# Editing a minibinder against a bacterial TIR domain

The target was a TIR domain-containing protein from Flavobacteriaceae, possibly a single domain of it, and the binder was a helical design of 88 residues.

Target sequence: MKIFVSYTTRDRNITRELLLKLYNELSEFETVYIDLIHNDSENKQKRVFDELESADQVVLIETESVYDSGWVKIELESAKILKKDIIKIPYNELIEFLKAEKSQWLTMYIENRRNSNKFKAFG

Starting binder: NSAEEEERTRRKIKLFRYLMMRLQEFRAELAALKASSGGDEDALSADGYTIEELEEFIEANSSKAEELEEEFAGNPEVAAIAAEFRRR

Structure prediction before any mutation:
Amino acid sequence: MKIFVSYTTRDRNITRELLLKLYNELSEFETVYIDLIHNDSENKQKRVFDELESADQVVLIETESVYDSGWVKIELESAKILKKDIIKIPYNELIEFLKAEKSQWLTMYIENRRNSNKFKAFG
Amino acid sequence: NSAEEEERTRRKIKLFRYLMMRLQEFRAELAALKASSGGDEDALSADGYTIEELEEFIEANSSKAEELEEEFAGNPEVAAIAAEFRRR
């Protein structure tokens, strides 16, 4: 399972440190792409579309300004057109999941959202 | 299988149309921002974007749209979409 993480740095609470913690937690179970951490290509914009196209799911970090980001809008609409599952995590819940004593709950949250999306597709 | 490949192709053609539409919108927004701001790099468009941001969006959408147009060279639907947006 491959995850593309969508977020905006327009919100200052989205830091490289936060994204590294998220990567470390998810990468135990999933292949994860986070553009700020992983994009070392000469054509950075092409890399974003390539990773989105190959992803199984998009995980969106919901922060105050995320839906106003031009890049996030492009990523989400492209994901919808390509029929990628979009799993939304409110920032406050993400912070709680990344605490050491609750880190396994992030994986469970994502799995529960996958199952909910599949049930809606059937119903 | 052939049905799955056809569905993937339909999704990619839909993506191509979306990217061409966004290109038209971003190019219009960039032109409006340049006209109103005299090229001020700190000025913001109606949607809150700088000139640099709009140029990045245009480059990204254009690069991907060109790739899709090449992938589906000879497809009459893709050619029609490209012609529609290039005449604007």
């Amino acid at each position: 399972m491959k995850i593309f993480v969508s977020y905006t740095t327009r919100d200052r609470n989205i830091t490289r440190e936060l994204l590294l913690k998220l990567y470390n937690e998810l990468s135990e179970f999933e292949t994860v792409y986070i553009d700020l951490i992983h994009n070392d290509s000469e054509n950075k914009q092409k890399r974003v579309f390539d990773e989105l196209e190959s992803a199984d799911q998009v995980v969106l970090i919901e922060t105050e300004s995320v839906y106003d980001s031009g890049w996030v809008k492009i990523e989400l609409e492209s994901a919808k057109i390509l029929k990628k599952d979009i799993i939304k995590i409110p920032y406050n819940e993400l912070i709680e999941f990344l605490k050491a004593e609750k880190s396994q709950w992030l994986t469970m949250y994502i799995e529960n959202r996958r199952n909910s999306n599949k049930f809606k597709a059937f119903g | 299988n052939s049905a799955e490949e056809e569905e993937r192709t339909r999704r990619k053609i839909k993506l191509f149309r979306y990217l061409m539409m966004r290109l038209q919108e971003f190019r219009a927004e960039l032109a409006a921002l340049k006209a109103s701001s005299g090229g001020d790099e700190d000025a913001l468009s109606a949607d809150g974007y700088t000139i640099e941001e709009l140029e990045e969006f245009i480059e990204a959408n254009s690069s991907k749209a060109e790739e899709l147009e090449e992938e589906f060279a000879g497809n009459p639907e893709v050619a029609a979409i490209a012609a529609e947006f290039r005449r604007r």

The site lay mostly on two helical stretches of the target. It combined hydrophobic side chains, including F49, W71, I74, I81 and L82, with charged ones such as K46, E53, E77 and, in a loop, R10. The binder met this surface with its first two helices and the loop between them.

All the structures and binding effects described here came from a model that predicts structure, and none was measured in a laboratory. Each mutant was compared with its parent, the best design up to that point.

1. K64F, in binder helix 2, left predicted affinity about the same. The lysine had rested on target F49 and formed a salt bridge with target E53. Phenylalanine gave up the bridge but added target V48, L52, W71, I74 and S78. The binder also shifted, and its L19 and F26 lost their packing, so gains and losses may have cancelled. The parent was kept.

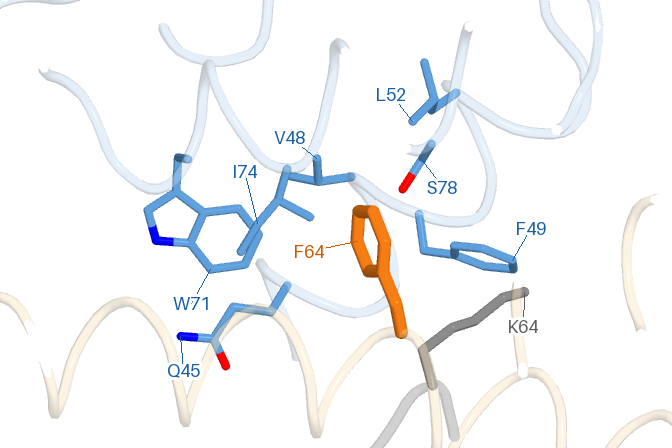
K64F is shown with the old side chain in gray, the new one in orange and target residues, including F49, W71 and I74, in blue. In every panel, a dashed line is a polar contact in that particular model; the text counts only contacts that most of the models share.

2. R11W, in helix 1, was predicted to destabilize the complex. Arginine had lain against target L82 and K83, whereas tryptophan kept only K83. A long, flexible side chain probably followed this surface better than a rigid ring system.

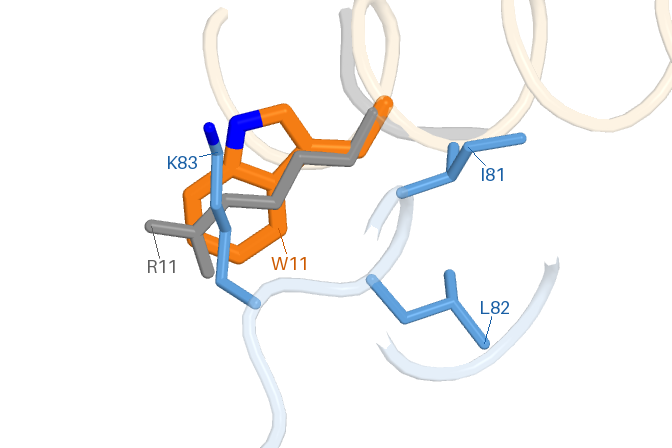
R11W beside target I81, L82 and K83.

3. With F57S, in helix 2, the modelled interface deteriorated. The ring had covered target G70, W71 and I74. Serine lost that packing, and neither its backbone hydrogen bond to target Q45 nor a new contact between binder N61 and target F49 appeared to compensate.

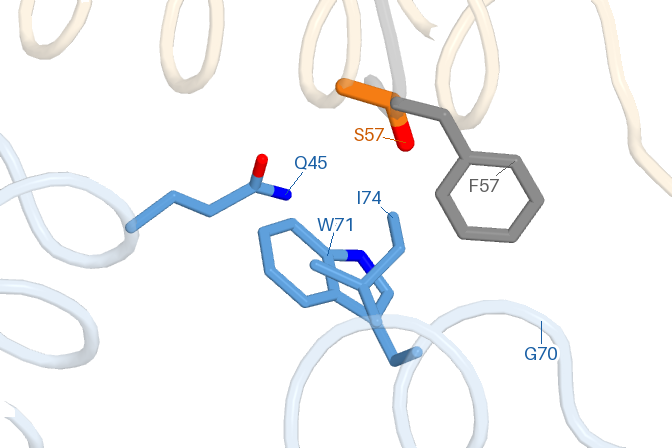
F57S with target Q45, G70, W71 and I74.

4. R11A, K14Q, Y49K and F57N together made the design far less likely to bind, by the model, which could not place it reliably. In the parent, R11 had met target L82 and K83, K14 had grazed target I81, and Y49 and F57 had both contacted target G70. Replacing several supports at once may explain the result, but no single edit could be blamed.

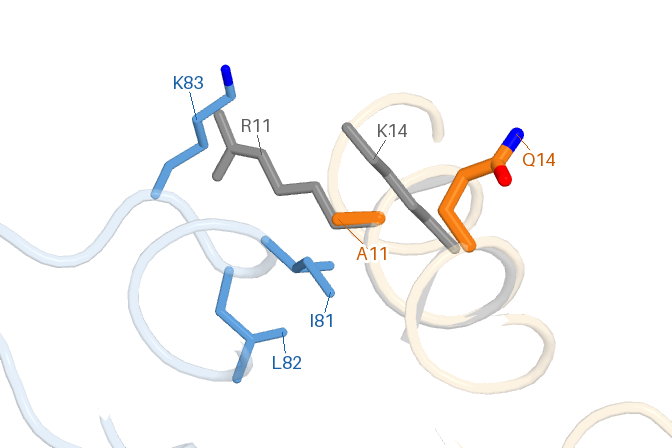
R11A and K14Q, laid onto the parent's pose, near target I81, L82 and K83.

5. The loop edit Y49W was disfavored by the calculation. Tyrosine had both touched target G70 and hydrogen-bonded to its backbone. Tryptophan extended the packing to target W71 but lost the bond, suggesting that extra ring surface was a poor exchange here.

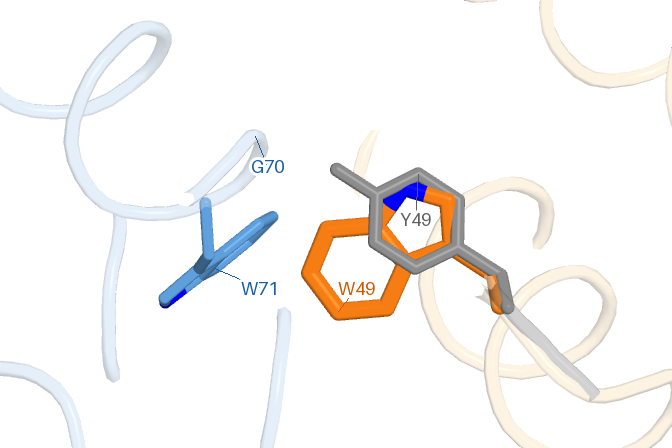
Y49W near target G70 and W71, with the parent laid onto the mutant's pose.

6. After E53Q, in binder helix 2, predicted affinity fell. Both side chains only brushed target R10, so the contacts offered no clear explanation. The starting design remained the parent.

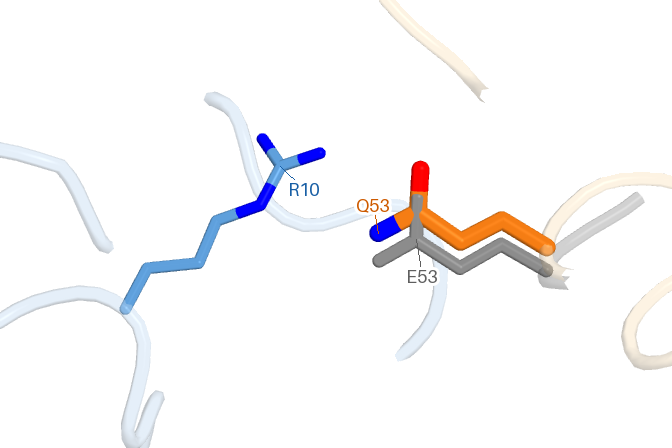
Binder edit E53Q beside target R10.

7. Y18H, in helix 1, was predicted to stabilize the complex. Histidine preserved the packing against target E77 and I81 and added a hydrogen bond to E77. Binder R22 also formed a salt bridge with that glutamate, although binder Y49 lost its bond to target G70. The smaller polar ring may have let both neighbors engage the acid. This mutant became the parent.

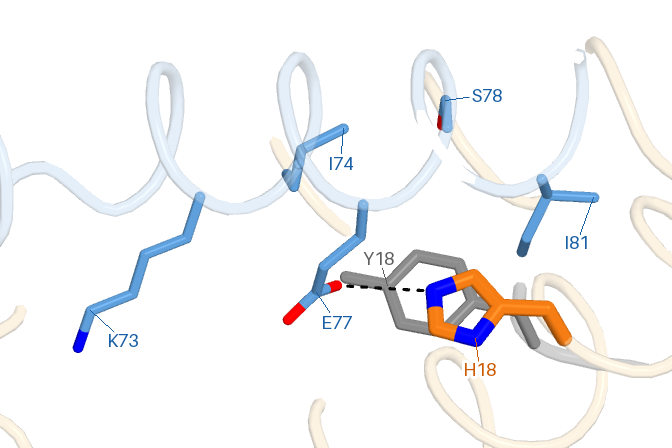
Y18H among target K73, I74, E77, S78 and I81.

8. F57L lowered predicted affinity. Leucine reached the same target residues as phenylalanine, G70, W71 and I74, while binder K14 lost its packing against target I81. The smaller side chain may have fitted less snugly in this pose, though its unchanged partners left the cause uncertain.

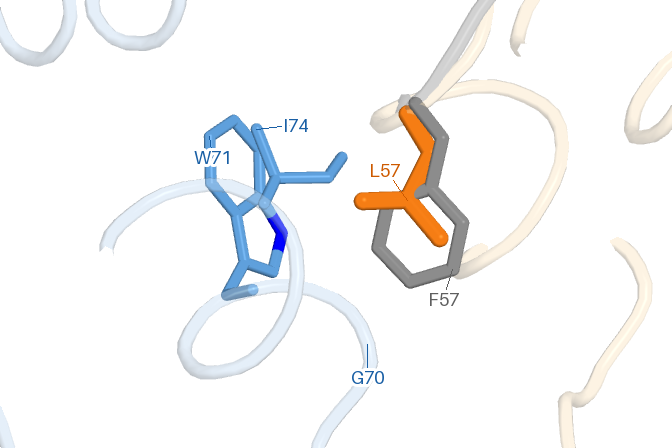
F57L against target G70, W71 and I74.

9. The combination of L15Y, F57Q, K64R and E67H was strongly disfavored by the calculation, and no dependable bound arrangement emerged. Binder L15 had nestled against target S78, I81 and L82, where tyrosine may have been too bulky. Glutamine made binder position 57 polar, and the other edits replaced residues that had formed salt bridges. Their separate effects were unresolved.

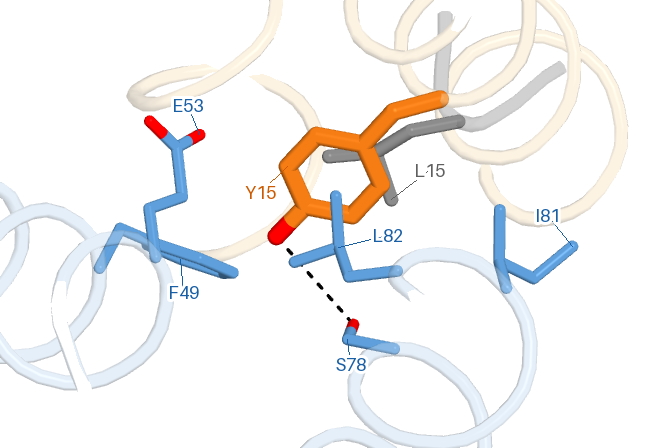
L15Y with target F49, E53, S78, I81 and L82.

10. With D47H, F57L, N61A and K64F, the modelled interface improved. In a shifted pose, binder F64 traded lysine's salt bridges for a largely hydrophobic patch of target V48, F49, L52, W71, I74, E75 and S78. Binder A61 settled against target I74, which asparagine had only grazed, and binder L57 met target G70, K73 and I74. Loop position 47 made no consistent contact before or after. Salt bridges appeared from binder R8 to target E53 and from binder E56 to target R10, while binder H18, L19 and Y49 lost some packing. K64F alone had been neutral in the starting design and F57L alone unfavorable, so the edits may have depended on their context, perhaps with smaller neighbors helping the new ring to seat. All four were carried forward.

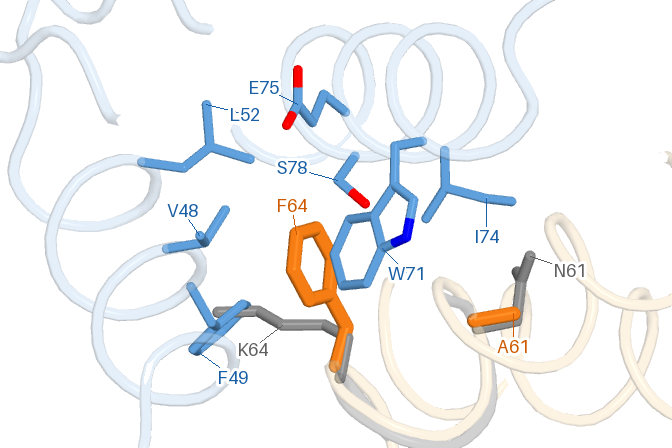
K64F and N61A near target F49, L52, W71 and I74, with the parent laid onto the mutant's pose.

11. When E56D, S63R, F64I and E67R were combined in helix 2, predicted affinity fell sharply. The binder's placement became uncertain. The edits removed the extensively packed ring at position 64, shortened the acid paired with target R10, and put arginines where the parent had met target Q45 and K46. Lost packing and charge repulsion were both plausible causes.

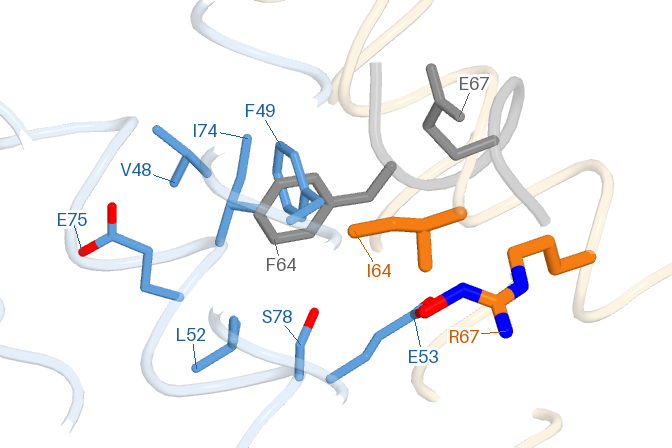
F64I and E67R with target residues including V48, F49, L52 and E53.

12. H18Y restored the starting tyrosine and made the design less likely to bind, by the model. Tyrosine lay against target E77 and I81 without histidine's hydrogen bond, and the salt bridges made by binder R8, R22 and E56 disappeared. Histidine had now been preferred in two backgrounds, supporting a role for polar contacts with target E77.

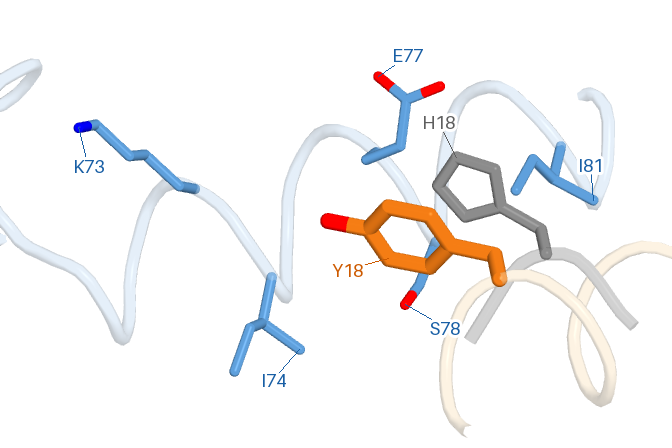
H18Y among target K73, I74, E77, S78 and I81.

13. On its own, E56D was neither favored nor disfavored to any clear degree by the calculation. Glutamate had bridged to target R10, hydrogen-bonded to the backbone of target G70 and pressed against G70 and W71. The shorter aspartate merely skimmed the latter two. Those contacts apparently mattered less than their appearance suggested, and the parent kept E56.

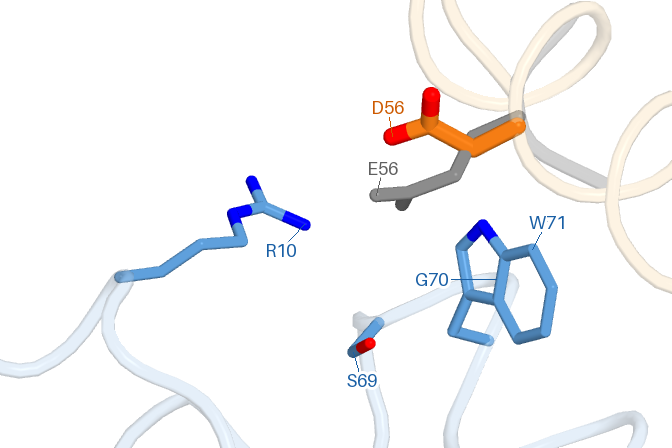
E56D near target R10, S69, G70 and W71.

14. L15G, L19H, R22K and E67R were predicted to destabilize the complex severely, leaving no trustworthy pose. Glycine removed a side chain that had contacted target F49, S78, I81 and L82, and it also tends to weaken helices. Binder L19 had made only glancing contact, binder R22 had paired with target E77, and the new R67 may have repelled target K46. Any of these edits could have contributed.

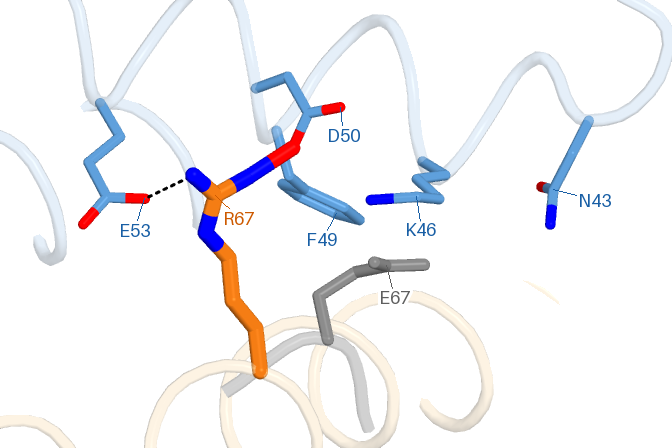
E67R with target N43, K46, F49, D50 and E53.

15. With E67I, in helix 2, predicted affinity rose. Glutamate had formed a salt bridge with target K46 but also sat near the like-charged target D50. Isoleucine kept the packing against target K46 and F49 and added Q45, while binder F64 lost contact with target E75. Relief of repulsion and extra nonpolar contact probably outweighed the lost bridge. The edit was carried forward.

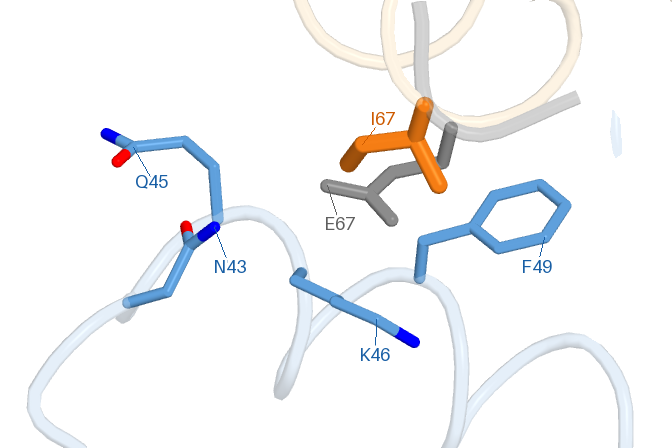
E67I beside target N43, Q45, K46 and F49.

16. Binder edit E53N left the design about as likely to bind, by the model. Glutamate had been close to the acidic target D68, whereas asparagine only lightly touched target R10 and D68. Removing the like charge brought no evident benefit, for reasons the contacts did not reveal, and the parent was retained.

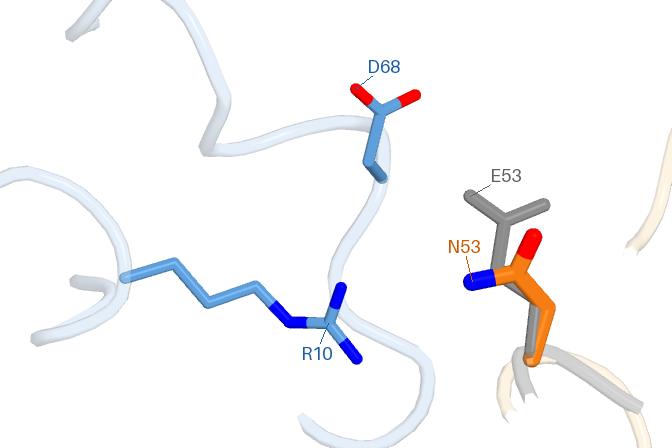
Binder edit E53N near target R10 and D68.

The best design overall was mutant 15, which carried Y18H, D47H, F57L, N61A, K64F and E67I. Its predicted affinity was far above that of the starting design, and its interface was modelled with confidence.

Final binder: NSAEEEERTRRKIKLFRHLMMRLQEFRAELAALKASSGGDEDALSAHGYTIEELEELIEAASSFAEILEEEFAGNPEVAAIAAEFRRR

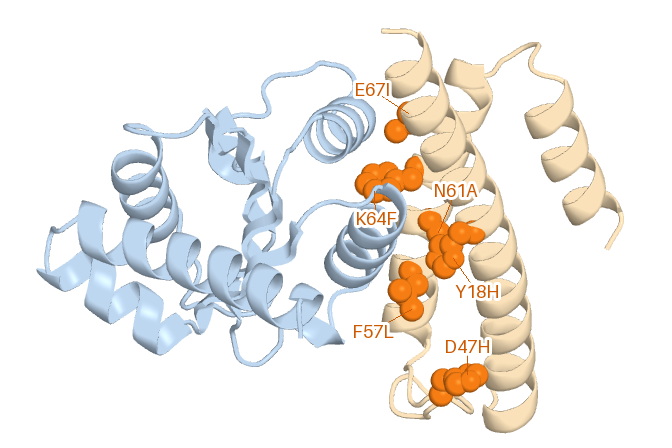
The final complex, with the target in pale blue, the binder in pale orange and side chains that differ from the start as orange spheres.

Against this target, the predictions favored a hydrophobic face on binder helix 2. A large aromatic at position 64 lay among target V48, F49, L52, W71 and I74, accompanied by a small residue at binder position 61 and leucine at 57, although these helped only as part of a group of edits. At binder position 67, beside target K46 and F49, isoleucine was preferred to glutamate.

On helix 1, the favored design had leucine at 15 against target I81 and L82, flexible arginine at 11, and histidine at 18 sharing target E77 with binder R22. The basic binder residues R8 and K12 paired with target E53. Binder position 56 tolerated a shorter acid, while neutral amides at its position 53 brought no gain.

The predictions argued against tryptophan at binder positions 11 and 49, a polar residue at 57 and tyrosine at 18. Every mutant that changed position 15 or put arginine at 67 was also strongly disfavored, but always alongside other edits, so those warnings were less certain.